# Mutations in a minibinder against an antibiotic biosynthesis monooxygenase

The target is an antibiotic biosynthesis monooxygenase from Eubacteriales.

Target sequence: MKHLLILVTYKLKSGMRDAFLKTMSESGILEEVLKEDGIVRYHYYLDESNPDIILLVEEWLTAEHQKKHLETPHMARFQPIKAKYILETIVEKSEI

Starting binder sequence: MTLKEQLLIELKAANGDNPKAYRVFMKYADKLLARYGGDENDPDFQKEYYELFKVYAAEKYAF

Folding the sequences together gives this model.
Amino acid sequence: MKHLLILVTYKLKSGMRDAFLKTMSESGILEEVLKEDGIVRYHYYLDESNPDIILLVEEWLTAEHQKKHLETPHMARFQPIKAKYILETIVEKSEI
Amino acid sequence: MTLKEQLLIELKAANGDNPKAYRVFMKYADKLLARYGGDENDPDFQKEYYELFKVYAAEKYAF
């Protein structure tokens, strides 16, 4: 059965990438994501050439697992952090 | 009309505009918090906040 692959590009407010990463580390949110049913991968990759870009790579067993992920309490906690640091979110989905 | 119902109407009107949808969600979260005197630690506030958030997430804005 094909997995859901999601590429999320975050464009951060200028100069804010390190602060965003520190806040996320302290929040424990990524640890909660890694405990979710259906999680395969969930990782931030830092753009080497553009310090204001983070690529999030997500992989889920099914689209339903990812839908439930968006509804979790830790994703609710993520939203004010996102608003503080992130200007744009671009989502690309594919099956693998 | 409940806060959840008002939120859903405005989220539908945002028509996929993620920054607008977030501003709408925060507007209703702030209205809810004001009903609790700004006490974000009130367990009834937290429960109702999560119900608002579930509407936002069901409209697929919570990436």

All structures and outcomes are computed predictions, with nothing measured in the laboratory.

## Pro19→Asn and Phe53→His

Binder Pro19, in helix 2, has no stable target contact, while Phe53, in helix 3, rests against target Leu70, Glu71, Met75, Ala76 and Gln79. The binder carrying both mutations is predicted to far outperform the start and becomes the running best.

Asn19 meets target Glu88 and hydrogen-bonds to the backbone of target Thr89. His53 keeps much of the old packing and bonds to the backbone of target Leu70, and binder Met26 now reaches target Gln79. The new hydrogen bonds plausibly help, but neither mutation can be credited alone.

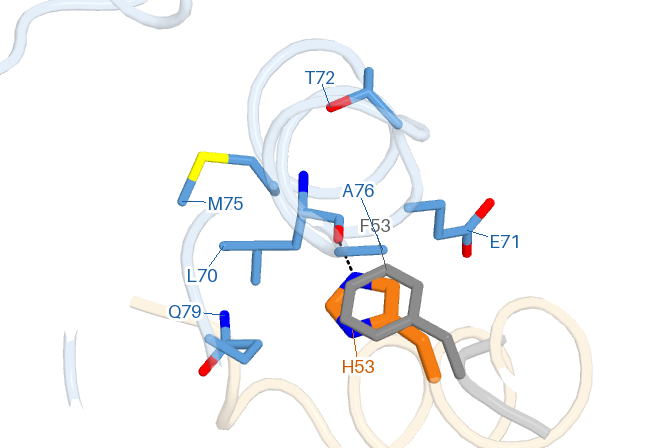
Phe53→His, with the old side chain gray, the new one orange, and target Leu70, Glu71, Met75, Ala76 and Gln79 blue. These views use one predicted model apiece and draw its polar contacts as dashes; the text goes by what most predictions agree on, which may be fewer bonds.

## Tyr22→Ser

Binder Tyr22, in helix 2, lies against target Gln79, Lys82 and Ala83, hydrogen-bonding to the Gln79 and Ala83 backbones. With serine here, predicted binding is far looser, and the mutation is dropped. The mutant cannot be placed reliably, probably because serine lacks the ring that both packs and carries the hydroxyl to the target.

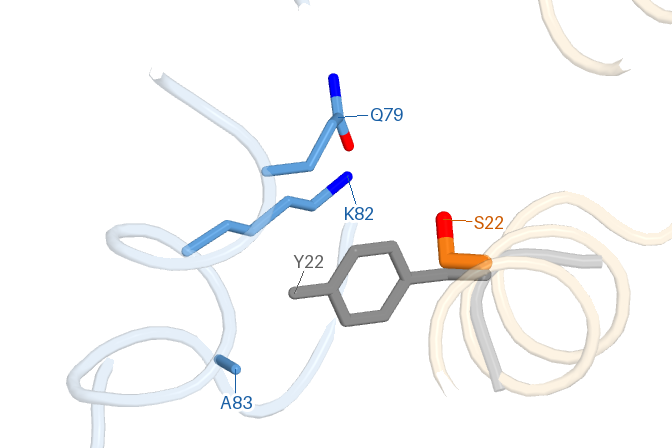
Tyr22→Ser, overlaid on the earlier pose, with target Gln79, Lys82 and Ala83.

## Tyr49→Asn and Ala57→Gly

In binder helix 3, Tyr49 touches target Ala76 and bonds to its backbone, while Ala57 sits against target Leu70 and Glu71. The pair is computed to be strongly unfavorable and is not kept. No dependable binding arrangement emerges. Both mutations shrink a contacting residue, and glycine may also destabilize the helix.

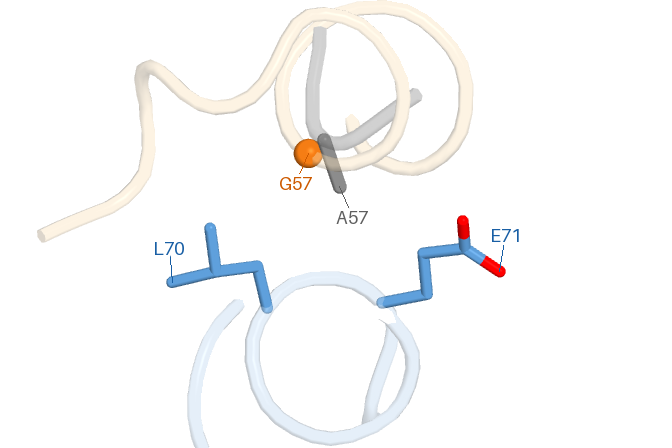
Ala57→Gly beside target Leu70 and Glu71.

## Tyr49→Arg

Here only binder Tyr49, the partner of target Ala76, changes. With arginine, affinity is expected to decrease, so tyrosine stays. Arg49 only grazes target Ala76 and Pro80. Binder Tyr22, Met26 and Tyr56 lose their packing against target Gln79, although Met26 gains target Ala83. Tyr49 may therefore help seat the surrounding interface.

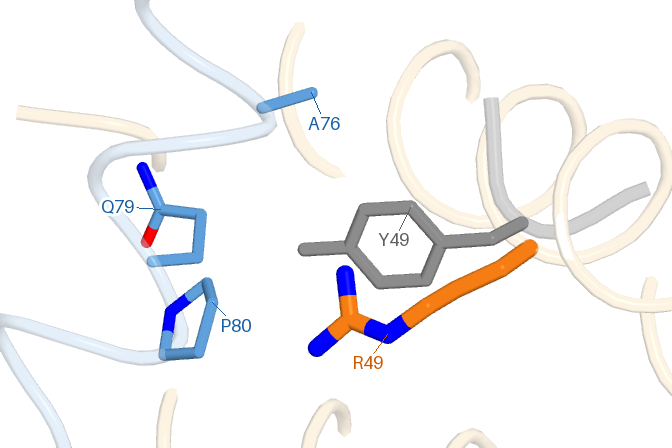
Tyr49→Arg beside target Ala76, Gln79 and Pro80.

## Tyr49→Val

A short, branched side chain replaces the same binder tyrosine at target Ala76. This mutant is predicted to fall far below the running best and is set aside. Val49 makes no lasting contact, and the same packing around target Gln79 disappears. Hydrophobic character apparently cannot replace tyrosine's reach and hydroxyl.

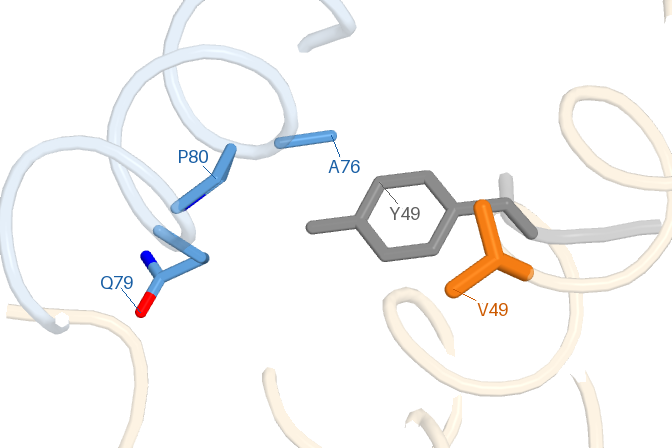
Tyr49→Val beside target Ala76, Gln79 and Pro80.

## Phe25→Leu and His53→Tyr

Binder Phe25, in helix 2, touches target Gln79, while His53 bonds to target Leu70 and contacts target Met75, Ala76 and Gln79. Modelled binding is far looser, and neither mutation is kept.

Both new residues preserve those contacts, but binder Tyr56 loses its packing and Ala62 its backbone hydrogen bond with target Gln79, and binder Phe63 leaves target Gln66. The larger Tyr53 may shift the binder, though a role for Leu25 cannot be excluded.

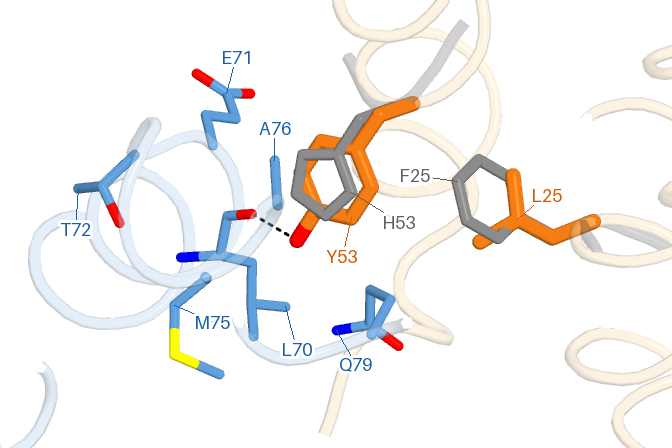
His53→Tyr and Phe25→Leu with target Leu70, Glu71, Met75, Ala76 and Gln79.

## Asn18→Val

Binder Asn18, in helix 2, only brushes target strand residues Thr89 and Val91. Valine is computed to be strongly favorable and joins the running best. Val18 packs against both, suggesting that a compact nonpolar group suits their methyl groups. The gain comes although binder Ala62 loses its bond to target Gln79, and binder Phe63 its packing with target Gln66 and Leu70.

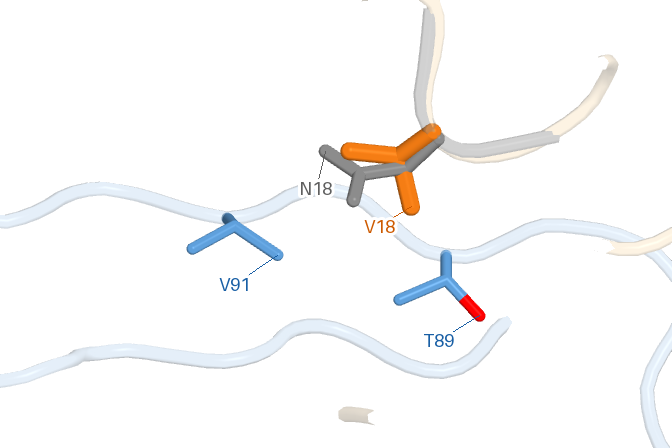
Asn18→Val beside target Thr89 and Val91.

## Ala57→Phe

The methyl group of binder Ala57 fits against target Leu70 and Glu71. With phenylalanine, affinity is expected to drop sharply, so alanine remains. The mutant's placement is uncertain, and the likely cause is too little room for a ring between the helices.

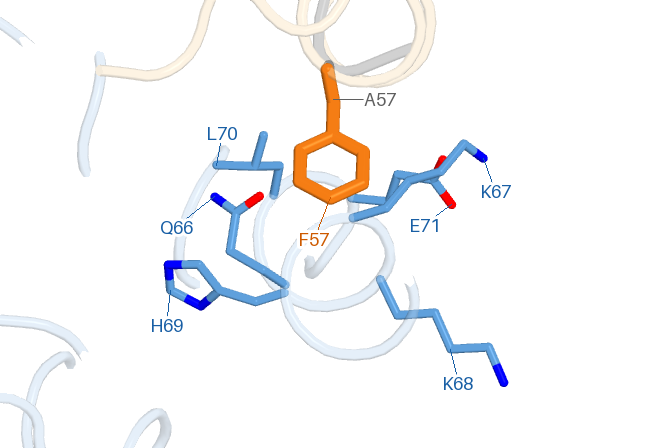
Ala57→Phe, overlaid on the earlier pose, with target Gln66 through Glu71.

## Lys60→Gly

Binder Lys60, in the loop after helix 3, makes only glancing contact with target Leu70. The glycine mutant is predicted to outperform the running best and replaces it. Gly60 is similarly peripheral, but binder Ala62 regains its backbone hydrogen bond to target Gln79. Glycine's flexibility may let the tail settle more easily.

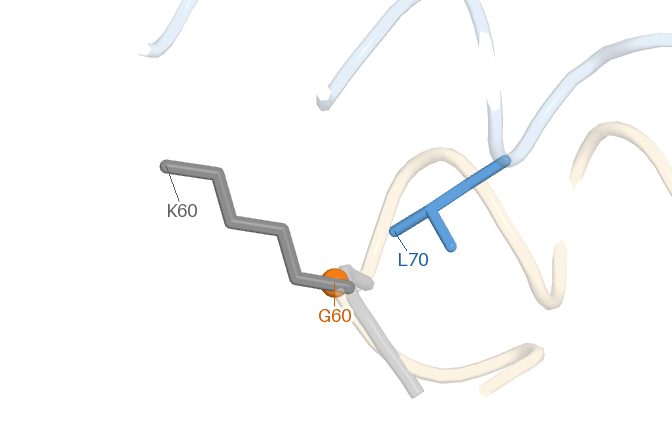
Lys60→Gly beside target Leu70.

## Phe63→Ser

The binder's terminal Phe63 contacts target Ile6, Leu70, Val91 and Lys93, and its backbone bonds to target Lys82. With serine, modelled binding is about that of the running best, which is retained. Only the backbone bond survives, so the ring seems to contribute less than its contacts suggest.

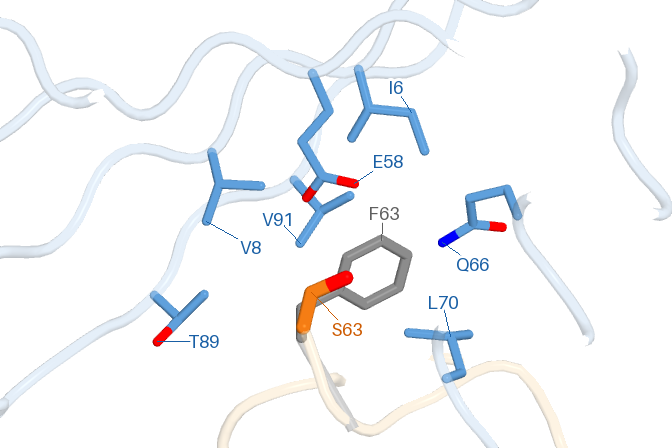
Phe63→Ser with target Ile6, Val8, Gln66, Leu70 and Val91.

## Phe25→Asn

Binder Phe25 leans on target Gln79. Asparagine has essentially no predicted effect and is not adopted. Asn25 scarcely reaches that glutamine, while binder Met26 gains contact with target Pro80. Either the ring matters little or the new contact compensates.

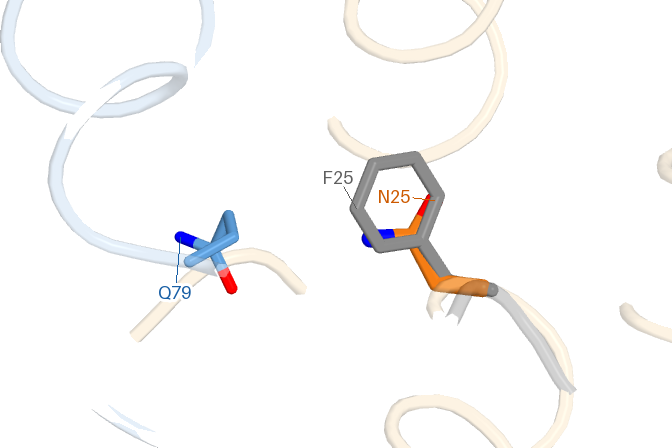
Phe25→Asn beside target Gln79.

## Met26→Gln

Binder Met26, in helix 2, also rests on target Gln79. With glutamine, affinity is expected to decrease, and methionine is kept. Gln26 only skims target Gln79 and Ala83. Binder Tyr22 loses its packing with target Gln79, and binder Tyr49 its bond to target Ala76. As the side chains are similar in size, polarity is the likelier problem.

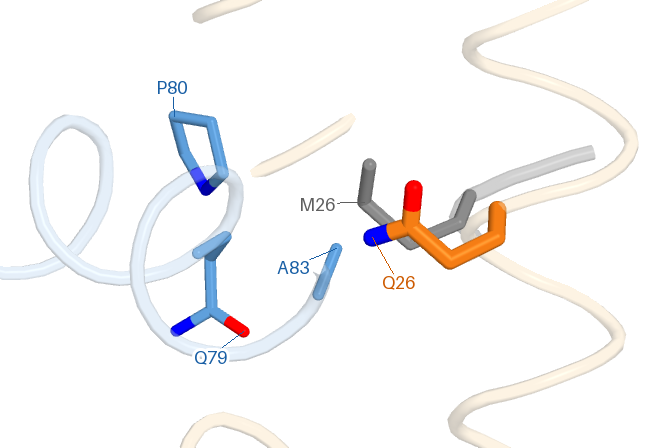
Met26→Gln beside target Gln79, Pro80 and Ala83.

## Asn19→Ser and Tyr56→Gln

Binder Asn19 touches target Glu88 and bonds to the backbone of target Thr89, while Tyr56, in helix 3, covers target Gln79. The double mutant is predicted to trail the running best by a wide margin and is discarded.

Ser19 hydrogen-bonds to both of the old partners, but Gln56 hardly meets target Gln79. Binder Tyr22 loses its hold on target Gln79 and its packing with target Ala83, gaining bonds to the backbones of target Lys82 and Ile86. This rearrangement may be the cost, and either mutation could cause it.

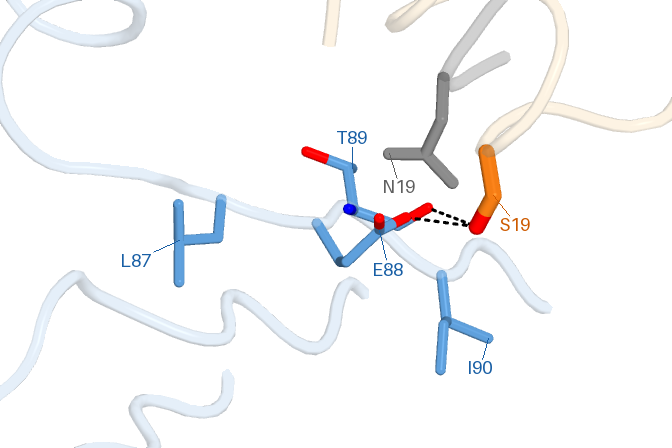
Asn19→Ser beside target Leu87, Glu88, Thr89 and Ile90.

## Asn19→Arg and Ala57→Val

Binder Asn19 adjoins target Glu88 and Thr89, and binder Ala57 adjoins target Leu70 and Glu71. With both enlarged, predicted binding is far looser, and the running best stands. No reliable complex is obtained. Valine may crowd position 57, as phenylalanine seems to, or arginine may forfeit the bond to the target strand.

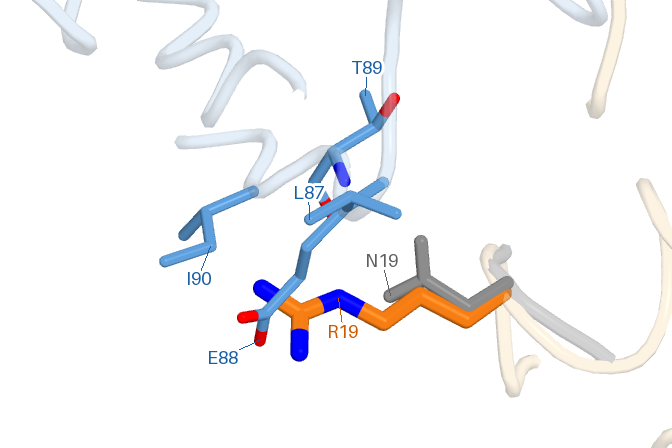
Asn19→Arg, overlaid on the earlier pose, with target Leu87 through Ile90.

## Phe63→Ile

Isoleucine replaces the binder ring that meets target Ile6, Leu70, Val91 and Lys93. The computed effect is roughly neutral, and phenylalanine stays. Ile63 contacts target Val8 and Val91 and keeps the backbone bond to target Lys82. As with serine, the side chain's identity appears to matter little.

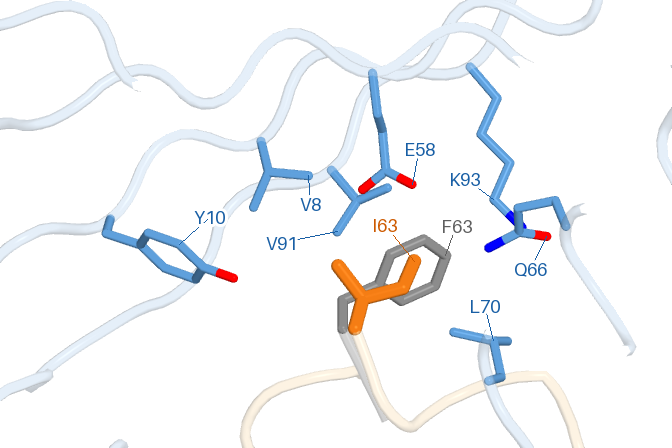
Phe63→Ile with target Val8, Tyr10, Leu70, Val91 and Lys93.

## Met26→Asp

A short acidic residue replaces binder Met26, which contacts target Gln79. Affinity is expected to fall, so the mutation is not carried forward. Asp26 only grazes target Ala83, and binder Tyr22 and Tyr49 lose the same contacts as with glutamine. Both results suggest a preference for nonpolar packing here.

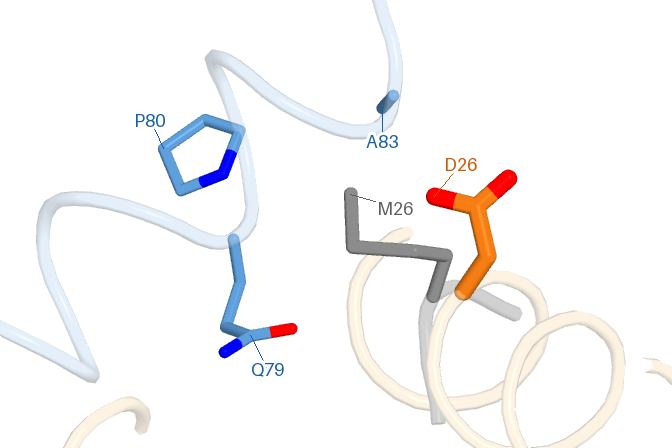
Met26→Asp beside target Gln79, Pro80 and Ala83.

## Asn19→His and His53→Arg

Binder Asn19 and His53 bond to the backbones of target Thr89 and Leu70, respectively, and His53 also touches target Glu71, Met75, Ala76 and Gln79. The mutant is predicted to greatly underperform the running best and is dropped. Its position on the target is unresolved, so contacts offer no explanation, though either mutation could break a backbone bond.

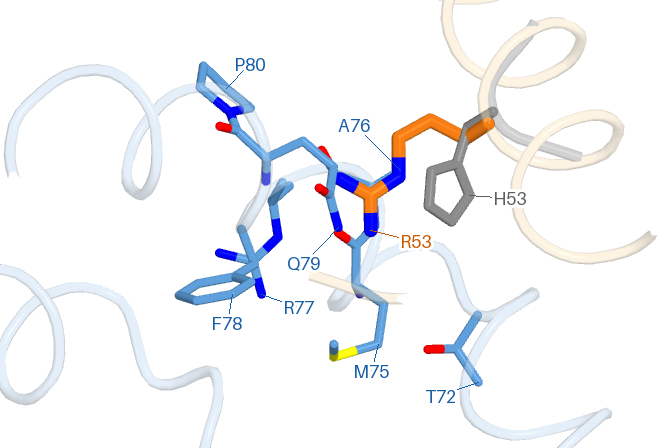
His53→Arg, overlaid on the earlier pose, with target Thr72 and Met75 through Pro80.

## His53→Met and Tyr56→Thr

Binder His53 and Tyr56 both lie against target Gln79, with His53 also bonding to target Leu70. Modelled binding is far looser, and neither mutation is adopted. No trustworthy placement results. Methionine cannot donate histidine's hydrogen bond and threonine lacks tyrosine's reach, so either may be responsible.

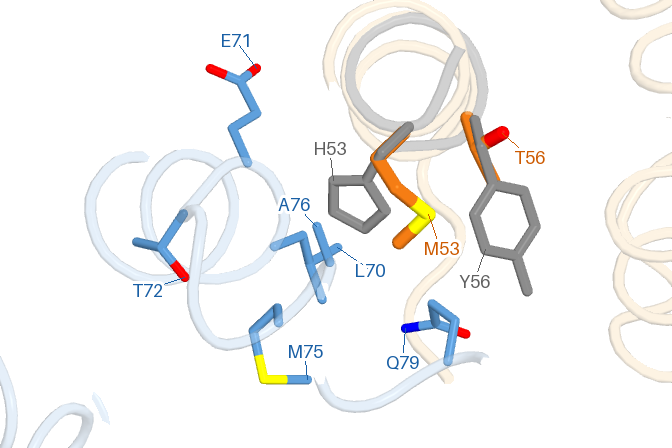
His53→Met and Tyr56→Thr, overlaid on the earlier pose, with target Leu70, Met75, Ala76 and Gln79.

## Final design

The best design overall carries Asn18→Val, Pro19→Asn, Phe53→His and Lys60→Gly. It is predicted to bind far better than the start, with a confidently modelled interface.

Final binder sequence: MTLKEQLLIELKAANGDVNKAYRVFMKYADKLLARYGGDENDPDFQKEYYELHKVYAAEGYAF

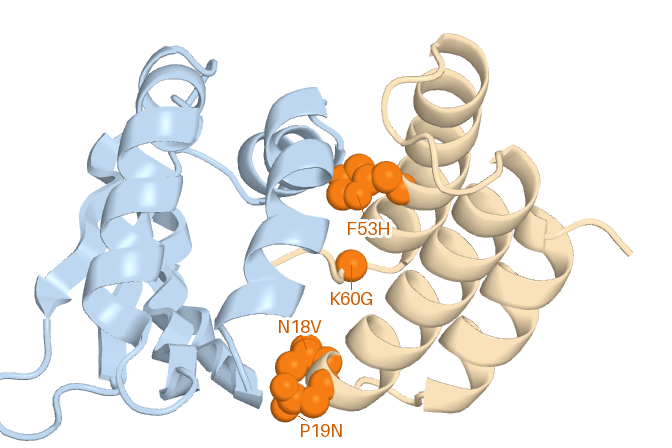
The final complex, with the target pale blue, the binder pale orange and the side chains that differ from the start as orange spheres.

## What the predictions favor

The predictions favor binder side chains that pack against the target while hydrogen-bonding to its backbone. Tyr22 does so at target Gln79 and Ala83, and Tyr49 at target Ala76, and every tested replacement of either is unfavorable. Binder Asn19 and His53 follow this pattern, although they are varied only in double mutants. So does binder Tyr50, which bonds to target Glu71 but is never varied.

Nonpolar packing is favored elsewhere on the binder: valine at 18 against the target strand, methionine at 26 beside target Gln79, and a small alanine at 57. Glycine is preferred to lysine at 60. Position 63 tolerates serine or isoleucine, both keeping the backbone bond to target Lys82, and position 25 tolerates asparagine.

The predictions argue against polar residues at binder position 26, bulk at 57, and mutations that strip the packing of binder Tyr22, Met26 and Tyr56 from target Gln79.